Nanobody side chains against a bacterial DUF3820 family protein

How do you cover a mostly helical surface where leucines and isoleucines sit among charged and amide side chains? That is the problem at this site on a bacterial DUF3820 family protein, since burying hydrocarbon pays but taking water away from polar groups has a cost.

Target sequence: MLPDKQFLIDLAHTKMPYGKYKDRYLIDLPEYYVVWYHSKGFPKGKLGIMLEQVYELKLNGLEELIRNIKKQYPKKSIKKSFEN

Starting nanobody (VHH): EVQLVESGGGVVQPGGSLRLSCAASGFTVKITGMYWYRQAAGIERELIASILLVSLTSYVDSVKGRFTISRDNSENTMYLQMNSLRAEDTGLYYCTALVYIPDSGGNLVFRDYWGQGTLVTVSS

Predicted complex (target, then binder):
């Protein structure tokens, strides 16, 4: 499936699921931490794709785009997909 | 006035190459993503390649390894390099741009813009 605007909305609302900055929004991760992932390799799967994009966003000064998306598109309760 | 203008289409023999361009003008905000679609006669329009944000590229399997999408943010131009062309690549190629802009009420929303298409014909 090709990336679309839903990917950006999902990225804006995704939190780090483990590690030193567990539960911090990915866009709020410190730059050095994302750079470290870049140097050693991003995790596999959707998290790794998102972390790679956070790295690129920080390099290009585009973090504010994601912060604006987070404000304008509030996270909705997803009962079926994340009924945990 | 917002416009997307495709160019670079034409007639080419099988195995040949073409480079499509999509020039974006009139946008007052940064383009969030750009996409190439194609439509062959009698077939629904197909998304074939995308470039999201700065460099997140994706391709459908039928063009992977043969087509390369790229973007020059300083010129607001997207490209599709098409190599090893086949008869089944014949069709009308559209570019699209995804932006995140305010609506009439001041709320930021995603909005799509479409070009007119450029024709690619692969024939012997």
């Amino acid at each position: 499936m090709l990336p679309d605007k839903q990917f950006l909305i999902d990225l804006a609302h995704t939190k780090m699921p483990y590690g030193k900055y567990k539960d911090r929004y990915l866009i709020d991760l410190p730059e050095y931490y994302v750079v470290w992932y870049h140097s050693k390799g991003f995790p596999k799967g959707k998290l790794g794709i998102m972390l790679e994009q956070v790295y690129e966003l920080k390099l290009n000064g585009l973090e504010e785009l994601i912060r604006n998306i987070k404000k304008q598109y509030p996270k909705k309760s997803i009962k079926k997909s994340f009924e945990n | 006035e917002v416009q997307l203008v495709e160019s670079g289409g034409g007639v080419v023999q099988p195995g040949g190459s073409l480079r499509l361009s999509c020039a974006a003008s009139g946008f007052t905000v940064k383009i969030t993503g750009m996409y190439w679609y194609r439509q062959a006669a009698g077939i629904e329009r197909e998304l074939i390649a995308s470039i999201l944000l700065v460099s997140l590229t994706s391709y459908v399997d039928s063009v992977k390894g043969r087509f390369t999408i790229s973007r020059d943010n300083s010129e607001n131009t997207m490209y599709l390099q098409m190599n090893s062309l086949r008869a089944e690549d014949t069709g009308l190629y559209y570019c699209t741009a995804l932006v995140y802009i305010p609506d009439s009420g001041g709320n930021l929303v995603f909005r799509d813009y479409w070009g007119q298409g450029t024709l690619v014909t692969v024939s012997s």

Every structure and outcome here reflects a computed picture of the interface, not an experimental measurement. Numbering is sequential along each chain, and each candidate is built on and compared with the baseline, the best design so far.

The first candidate changes serine 58 to arginine in CDR2 and leucine 108 to aspartate in CDR3. Predicted binding is improved. Ser58 lies against target Pro3, whereas Arg58 forms a salt bridge with target Asp4. Asp108 gives up leucine's contact with target Asn68 but makes a backbone hydrogen bond to Gln72. Either mutation could be responsible, and both enter the baseline.

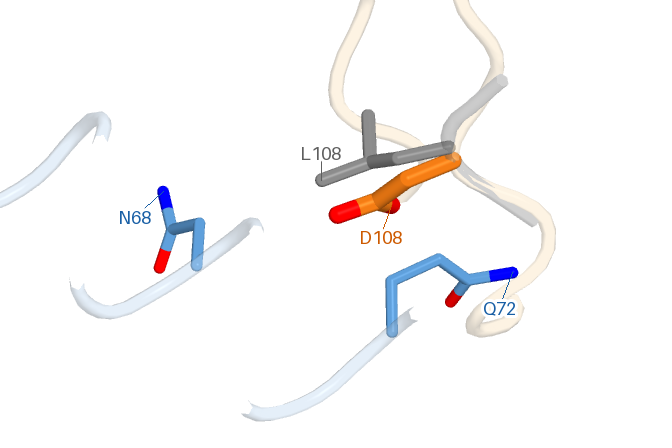
Binder leucine 108 to aspartate, with the old side chain gray, the new one orange, and target Asn68 and Gln72 blue. Dashes in these pictures mark polar contacts in a single prediction; the text counts only contacts that most of the models share.

Next come valine 54 to isoleucine in CDR2 and aspartate 108 to leucine. Predicted affinity decreases. Ile54 adds target Asn60 to its Glu56 contact, but Leu108 trades the hydrogen bond to target Gln72 for contact with Asn68. That loss may outweigh the extra packing in this setting, and the baseline stands.

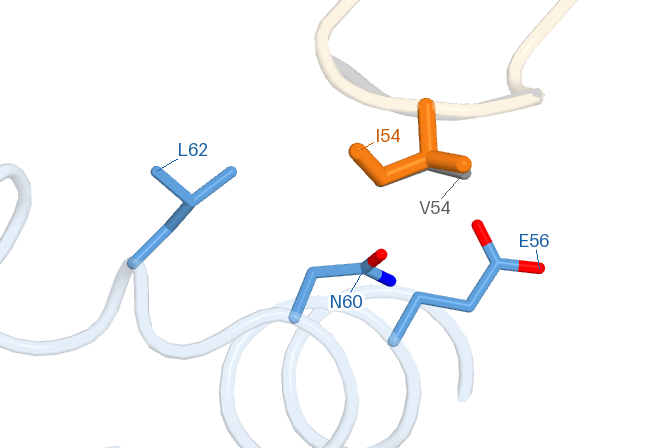
Binder valine 54 to isoleucine, beside target Glu56, Asn60 and Leu62.

With arginine 58 to lysine and, in CDR3, phenylalanine 110 to tyrosine, the modelled interface deteriorates. Lys58 preserves the salt bridge to target Asp4, but binder Tyr35 loses its hydrogen bond to that residue. Tyr110 keeps target Ile69 and Tyr73 while losing Lys5 and Leu8. Even conservative swaps can apparently disturb their neighbours, and neither is kept.

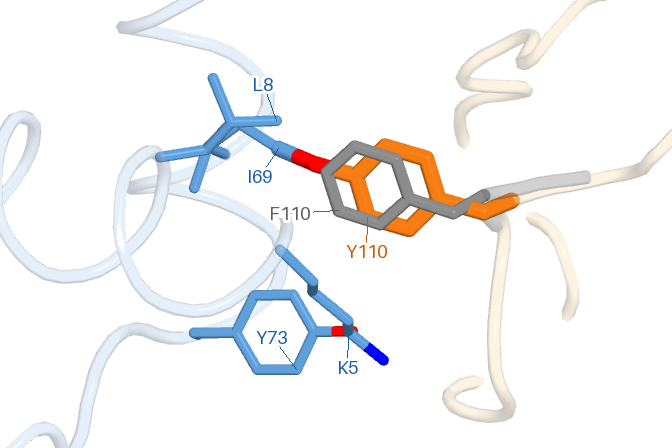
Binder phenylalanine 110 to tyrosine, with target Lys5, Leu8, Ile69 and Tyr73.

Another candidate combines leucine 52 to glycine, isoleucine 101 to leucine and aspartate 108 to leucine. Predicted binding is sharply reduced, and no reliable complex emerges. In the baseline, CDR2's Leu52 covers target Asp4, Phe7 and Leu8, while Ile101 has no consistent partner. Removing the side chain at 52 is therefore my main suspect.

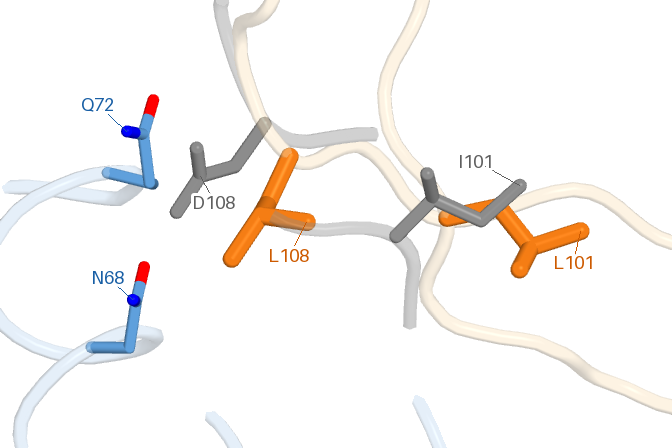
Binder aspartate 108 to leucine and isoleucine 101 to leucine, with target Asn68 and Gln72.

Changing leucine 53 to histidine and arginine 58 to isoleucine lowers predicted affinity greatly. The binder's placement becomes uncertain, so only the old CDR2 contacts offer clues. Leu53 sits against target Leu8, Gln53 and Leu57, a largely oily spot that may suit histidine poorly, and isoleucine cannot replace arginine's salt bridge.

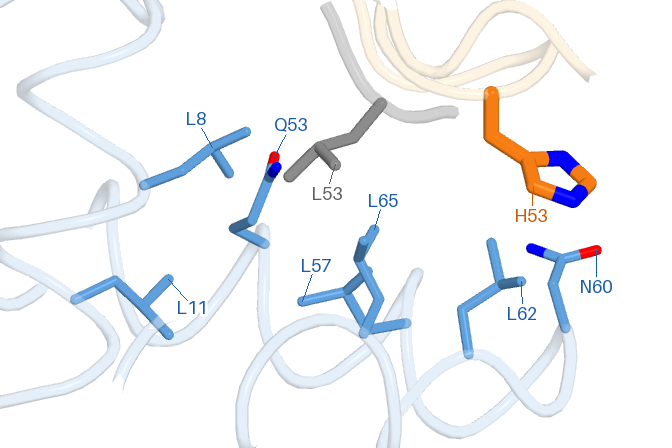
Binder leucine 53 to histidine, with target residues including Leu8, Gln53 and Leu57.

Now take isoleucine 31 to tyrosine in CDR1 and leucine 98 to phenylalanine in CDR3. The modelled interface improves, and both join the baseline. Ile31 has no stable contact, but Tyr31 reaches target Leu62. Leu98 only grazes target Asp4 and Lys5, whereas Phe98 rests against Lys5, Leu8, Ile69 and Tyr73. The larger rings plausibly fill empty space. The binder also shifts: its Lys30 leaves target Leu62, its Ser50 hydrogen-bonds to the backbone of target Pro3, and its Arg58 now pairs with target Glu52.

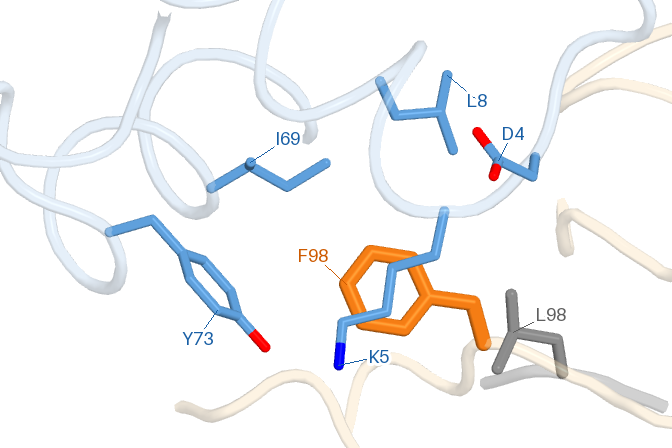
Binder leucine 98 to phenylalanine, among target Asp4, Lys5, Leu8, Ile69 and Tyr73.

Tyrosine 59 to lysine, phenylalanine 98 to aspartate and aspartate 112 to tryptophan follow. Predicted affinity decreases steeply, leaving no trustworthy pose. Tyr59 only brushes target Leu2, so the likelier costs lie in CDR3: a charge replaces Phe98's hydrophobic packing, and Asp112's salt bridge to target Lys5 disappears.

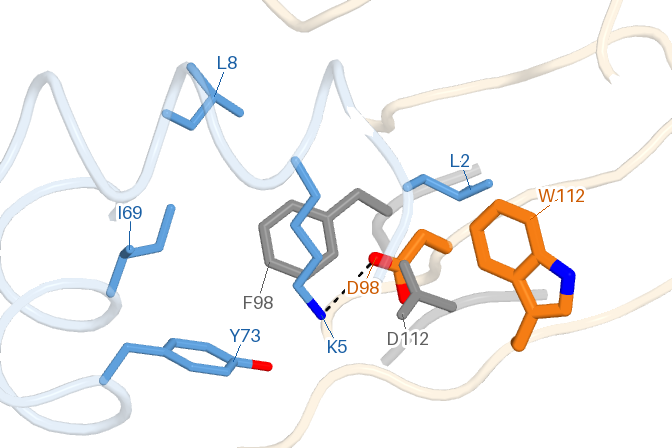
Binder phenylalanine 98 to aspartate and aspartate 112 to tryptophan, with target Lys5, Leu8, Ile69 and Tyr73.

Pairing leucine 53 to phenylalanine with threonine 57 to arginine leaves predicted binding essentially unchanged. Phe53 retains target Leu8, Leu57 and Leu65 and adds Ile66 and Ile69, but lacks the backbone hydrogen bond to Gln53, so gain and loss may cancel. Neither residue at 57 engages the target consistently. The baseline stays.

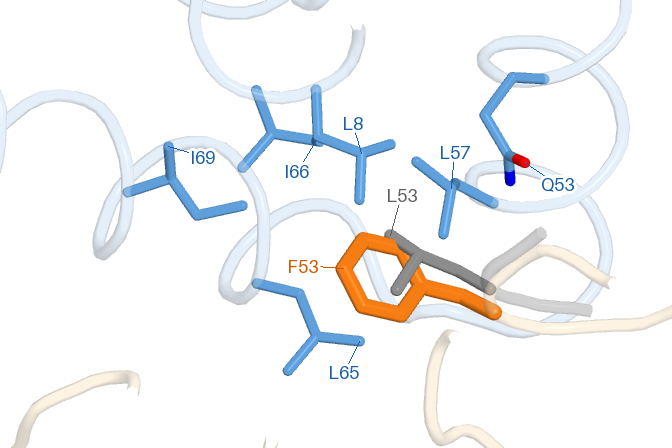
Binder leucine 53 to phenylalanine, among target Leu8, Gln53, Leu57, Leu65, Ile66 and Ile69.

The next candidate carries arginine 58 to valine, valine 109 to phenylalanine and aspartate 112 to tyrosine. The modelled interface deteriorates badly, with no dependable placement. The salt bridges to target Glu52 and Lys5 both become impossible, which could explain it, though added bulk at 109, where valine skims target Gln72, may contribute.

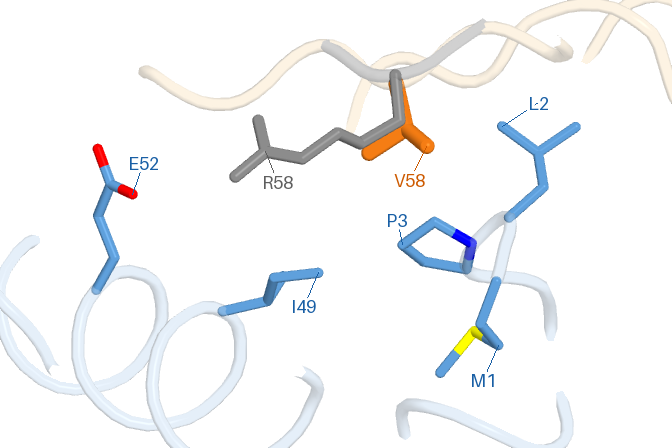
Binder arginine 58 to valine, overlaid on the earlier pose, with target Pro3, Ile49 and Glu52.

For serine 50 to leucine, serine 55 to isoleucine and aspartate 112 to glycine, predicted binding is greatly reduced. The pose is unresolved, but the original side chains all have polar partners on the target: the Pro3 backbone, Glu56 and Lys5, respectively. The replacements cannot supply those side-chain interactions, which probably matters.

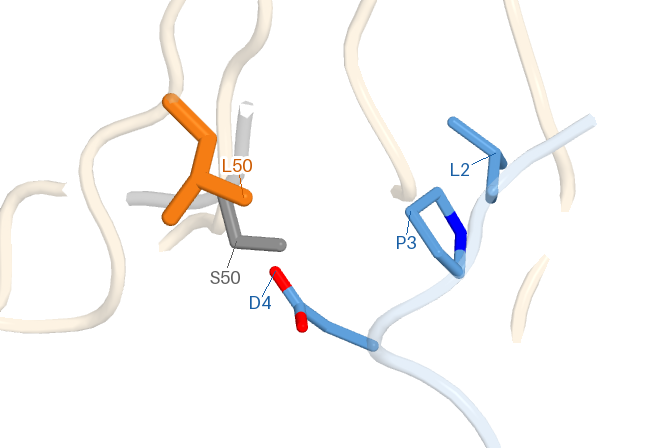
Binder serine 50 to leucine, near target Leu2, Pro3 and Asp4.

Tyrosine 31 to arginine with phenylalanine 98 to aspartate brings a large decrease in predicted affinity. There is no credible pose to inspect. Charges replace the rings covering target Leu62 and the patch around Leu8 and Ile69, and presumably cost too much to bury there.

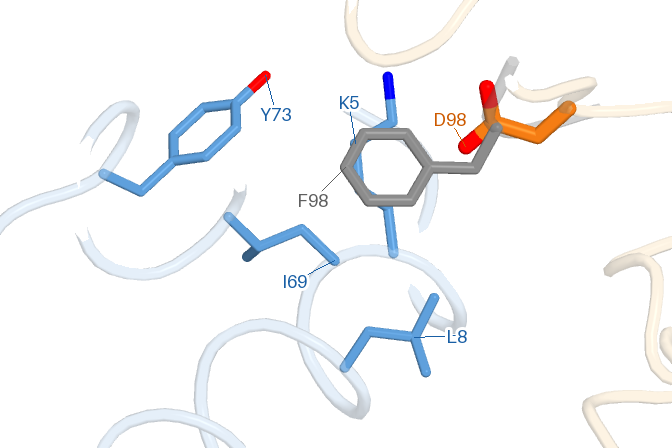
Binder phenylalanine 98 to aspartate, with target Lys5, Leu8, Ile69 and Tyr73.

When leucine 53 to phenylalanine comes with arginine 58 to serine, predicted binding is reduced. Phe53 touches the same target leucines as Leu53, without the hydrogen bond to Gln53. Ser58 keeps target Pro3 but loses Ile49 and the Glu52 salt bridge. Since Phe53 is tolerated alongside Arg57, losing Arg58 seems the likelier cause.

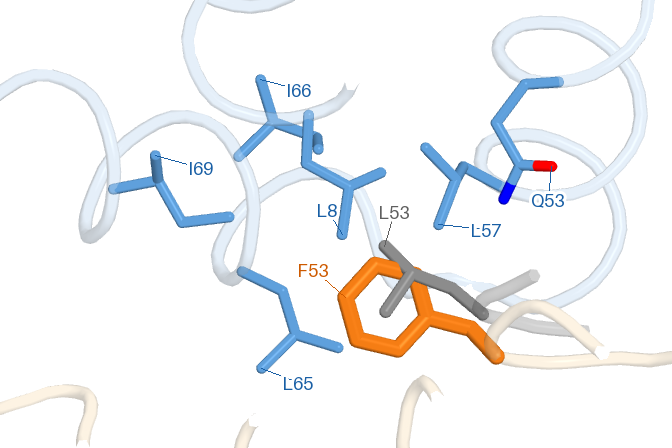
Binder leucine 53 to phenylalanine, with target residues including Leu8, Leu57 and Leu65.

Consider leucine 53 to tyrosine, serine 55 to histidine and aspartate 112 to asparagine. The modelled interface deteriorates severely, and the binder has no convincing position. Possible causes include a hydroxyl among the target's leucines, disrupted hydrogen bonding to its Glu56, and the missing charge opposite its Lys5. The baseline is unaltered.

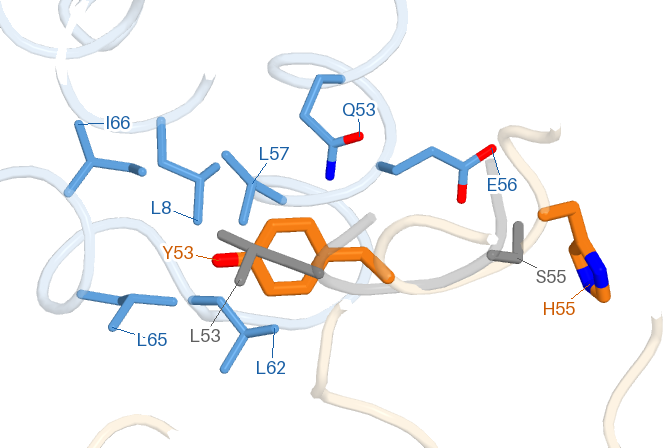
Binder leucine 53 to tyrosine and serine 55 to histidine, with target Leu8, Gln53, Glu56 and Leu57.

Then come glycine 33 to proline in CDR1, leucine 53 to phenylalanine and aspartate 108 to leucine. Predicted affinity increases greatly, and all three enter the baseline. Unlike glycine, Pro33 contacts target Leu8, and it may stiffen its loop. Phe53 now reaches target Ile66 and Ile69 while preserving the backbone hydrogen bond to Gln53. Asp108 by now only grazes target Asn68 and Gln72, and Leu108 has no lasting contact. Phe53 brings no gain in its earlier pairings, so I suspect cooperation with Pro33, though nothing isolates that.

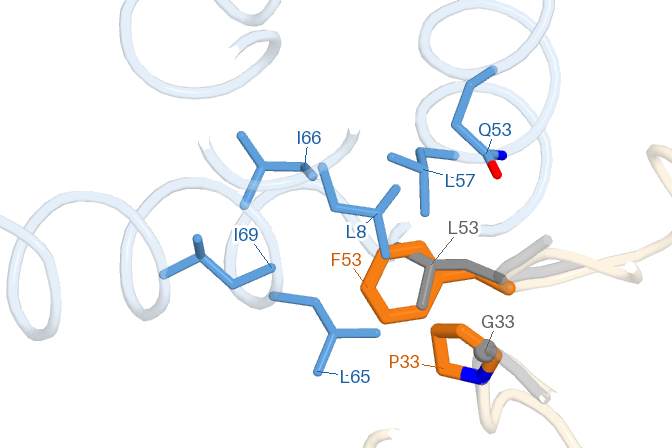
Binder leucine 53 to phenylalanine and glycine 33 to proline, with target Leu8, Gln53, Ile66 and Ile69.

With leucine 56 to phenylalanine, valine 109 to threonine and phenylalanine 110 to tyrosine, predicted binding is reduced. In CDR2, Phe56 exchanges target Gln53 for Ile49. Thr109 loosens the contact with target Gln72, while Tyr110 gains a hydrogen bond to the backbone of target Leu65. Binder Phe53 loses its hold on target Gln53 and Ile69, which may outweigh that new bond.

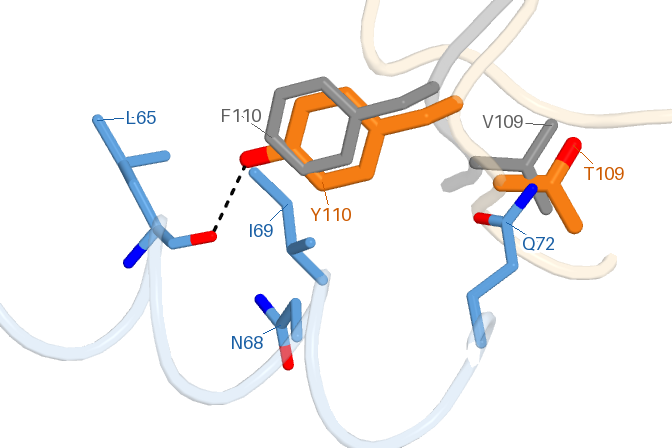
Binder phenylalanine 110 to tyrosine and valine 109 to threonine, beside target Leu65, Asn68, Ile69 and Gln72.

After serine 55 to glutamine and leucine 56 to histidine, the modelled interface deteriorates markedly. The original pair holds target Glu56 through backbone and side-chain hydrogen bonds. Gln55 scarcely reaches it, His56 touches only target Glu52, and binder Arg58 loses its salt bridge. This stretch of CDR2 seems to need a close fit.

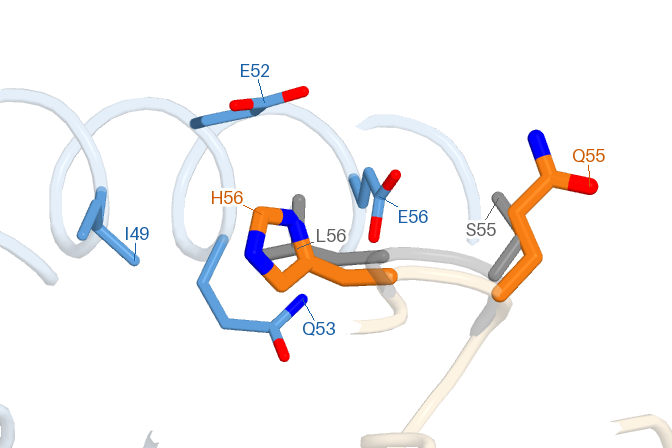
Binder leucine 56 to histidine and serine 55 to glutamine, with target Ile49, Glu52, Gln53 and Glu56.

A further candidate has leucine 52 to lysine and phenylalanine 110 to isoleucine. Predicted affinity decreases sharply. Lys52 keeps target Gln53 but abandons Pro3 and Phe7, and Ile110 keeps target Ile69 but loses Leu65. New hydrogen bonds elsewhere apparently cannot offset the lost nonpolar packing and the hydrogen bonds lost by binder Ser50 and Phe53.

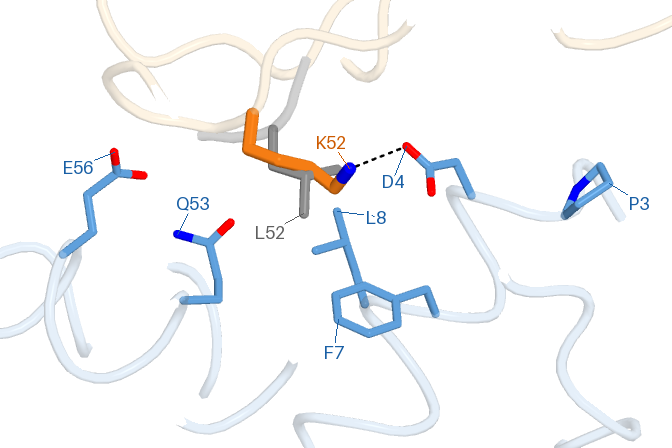
Binder leucine 52 to lysine, with target residues including Pro3, Phe7 and Gln53.

Combine phenylalanine 53 to leucine, valine 54 to leucine and tyrosine 100 to leucine, and predicted binding is strongly reduced. Leu53 no longer reaches target Leu8, Leu65 or Ile69. In CDR3, Leu100 loses tyrosine's hydrogen bond to target Asn68 and hardly meets Leu65. Leu54 adds target Leu57 and Leu62, seemingly too little to make up for the missing rings.

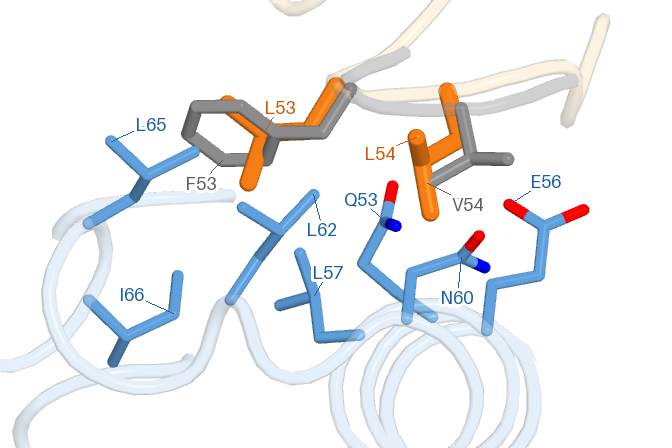
Binder phenylalanine 53 to leucine and valine 54 to leucine, with target Gln53, Leu57, Leu62 and Leu65.

The best design overall carries Tyr31, Pro33, Phe53, Arg58 and Phe98, with position 108 back at its starting leucine. Its predicted binding is greatly improved over the start, and its interface is modelled with confidence.

Its sequence: EVQLVESGGGVVQPGGSLRLSCAASGFTVKYTPMYWYRQAAGIERELIASILFVSLTRYVDSVKGRFTISRDNSENTMYLQMNSLRAEDTGLYYCTAFVYIPDSGGNLVFRDYWGQGTLVTVSS

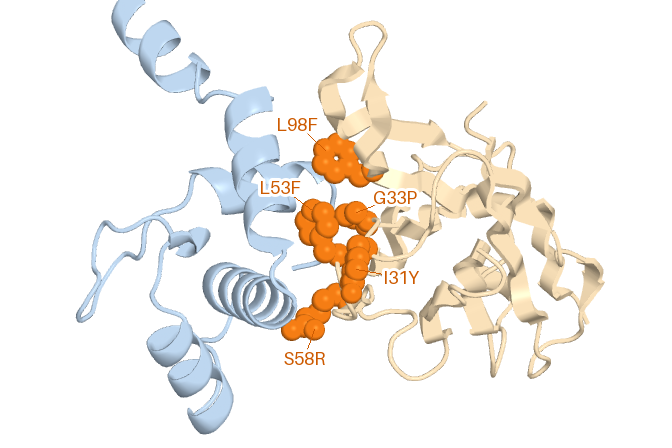
The final complex, with the target pale blue, the binder pale orange and side chains that differ from the start as orange spheres.

For this target, the predictions favor a hydrophobic centre: binder Phe53, Phe98 and Phe110 over the surface formed by target Leu8, Leu65 and Ile69, flanked by binder Tyr31, Pro33, Leu52 and Leu56. Around it they favor matched polar groups, with Arg58 opposite target Glu52, Asp112 opposite target Lys5, Tyr100 bonding to target Asn68, and small serines at 50 and 55 for the target's Pro3 backbone and Glu56. Because the mutations come in groups, these individual preferences are inferences. The modelled results argue against putting charges into the hydrophobic centre, shrinking its side chains, removing the salt bridges or crowding the CDR2 serines.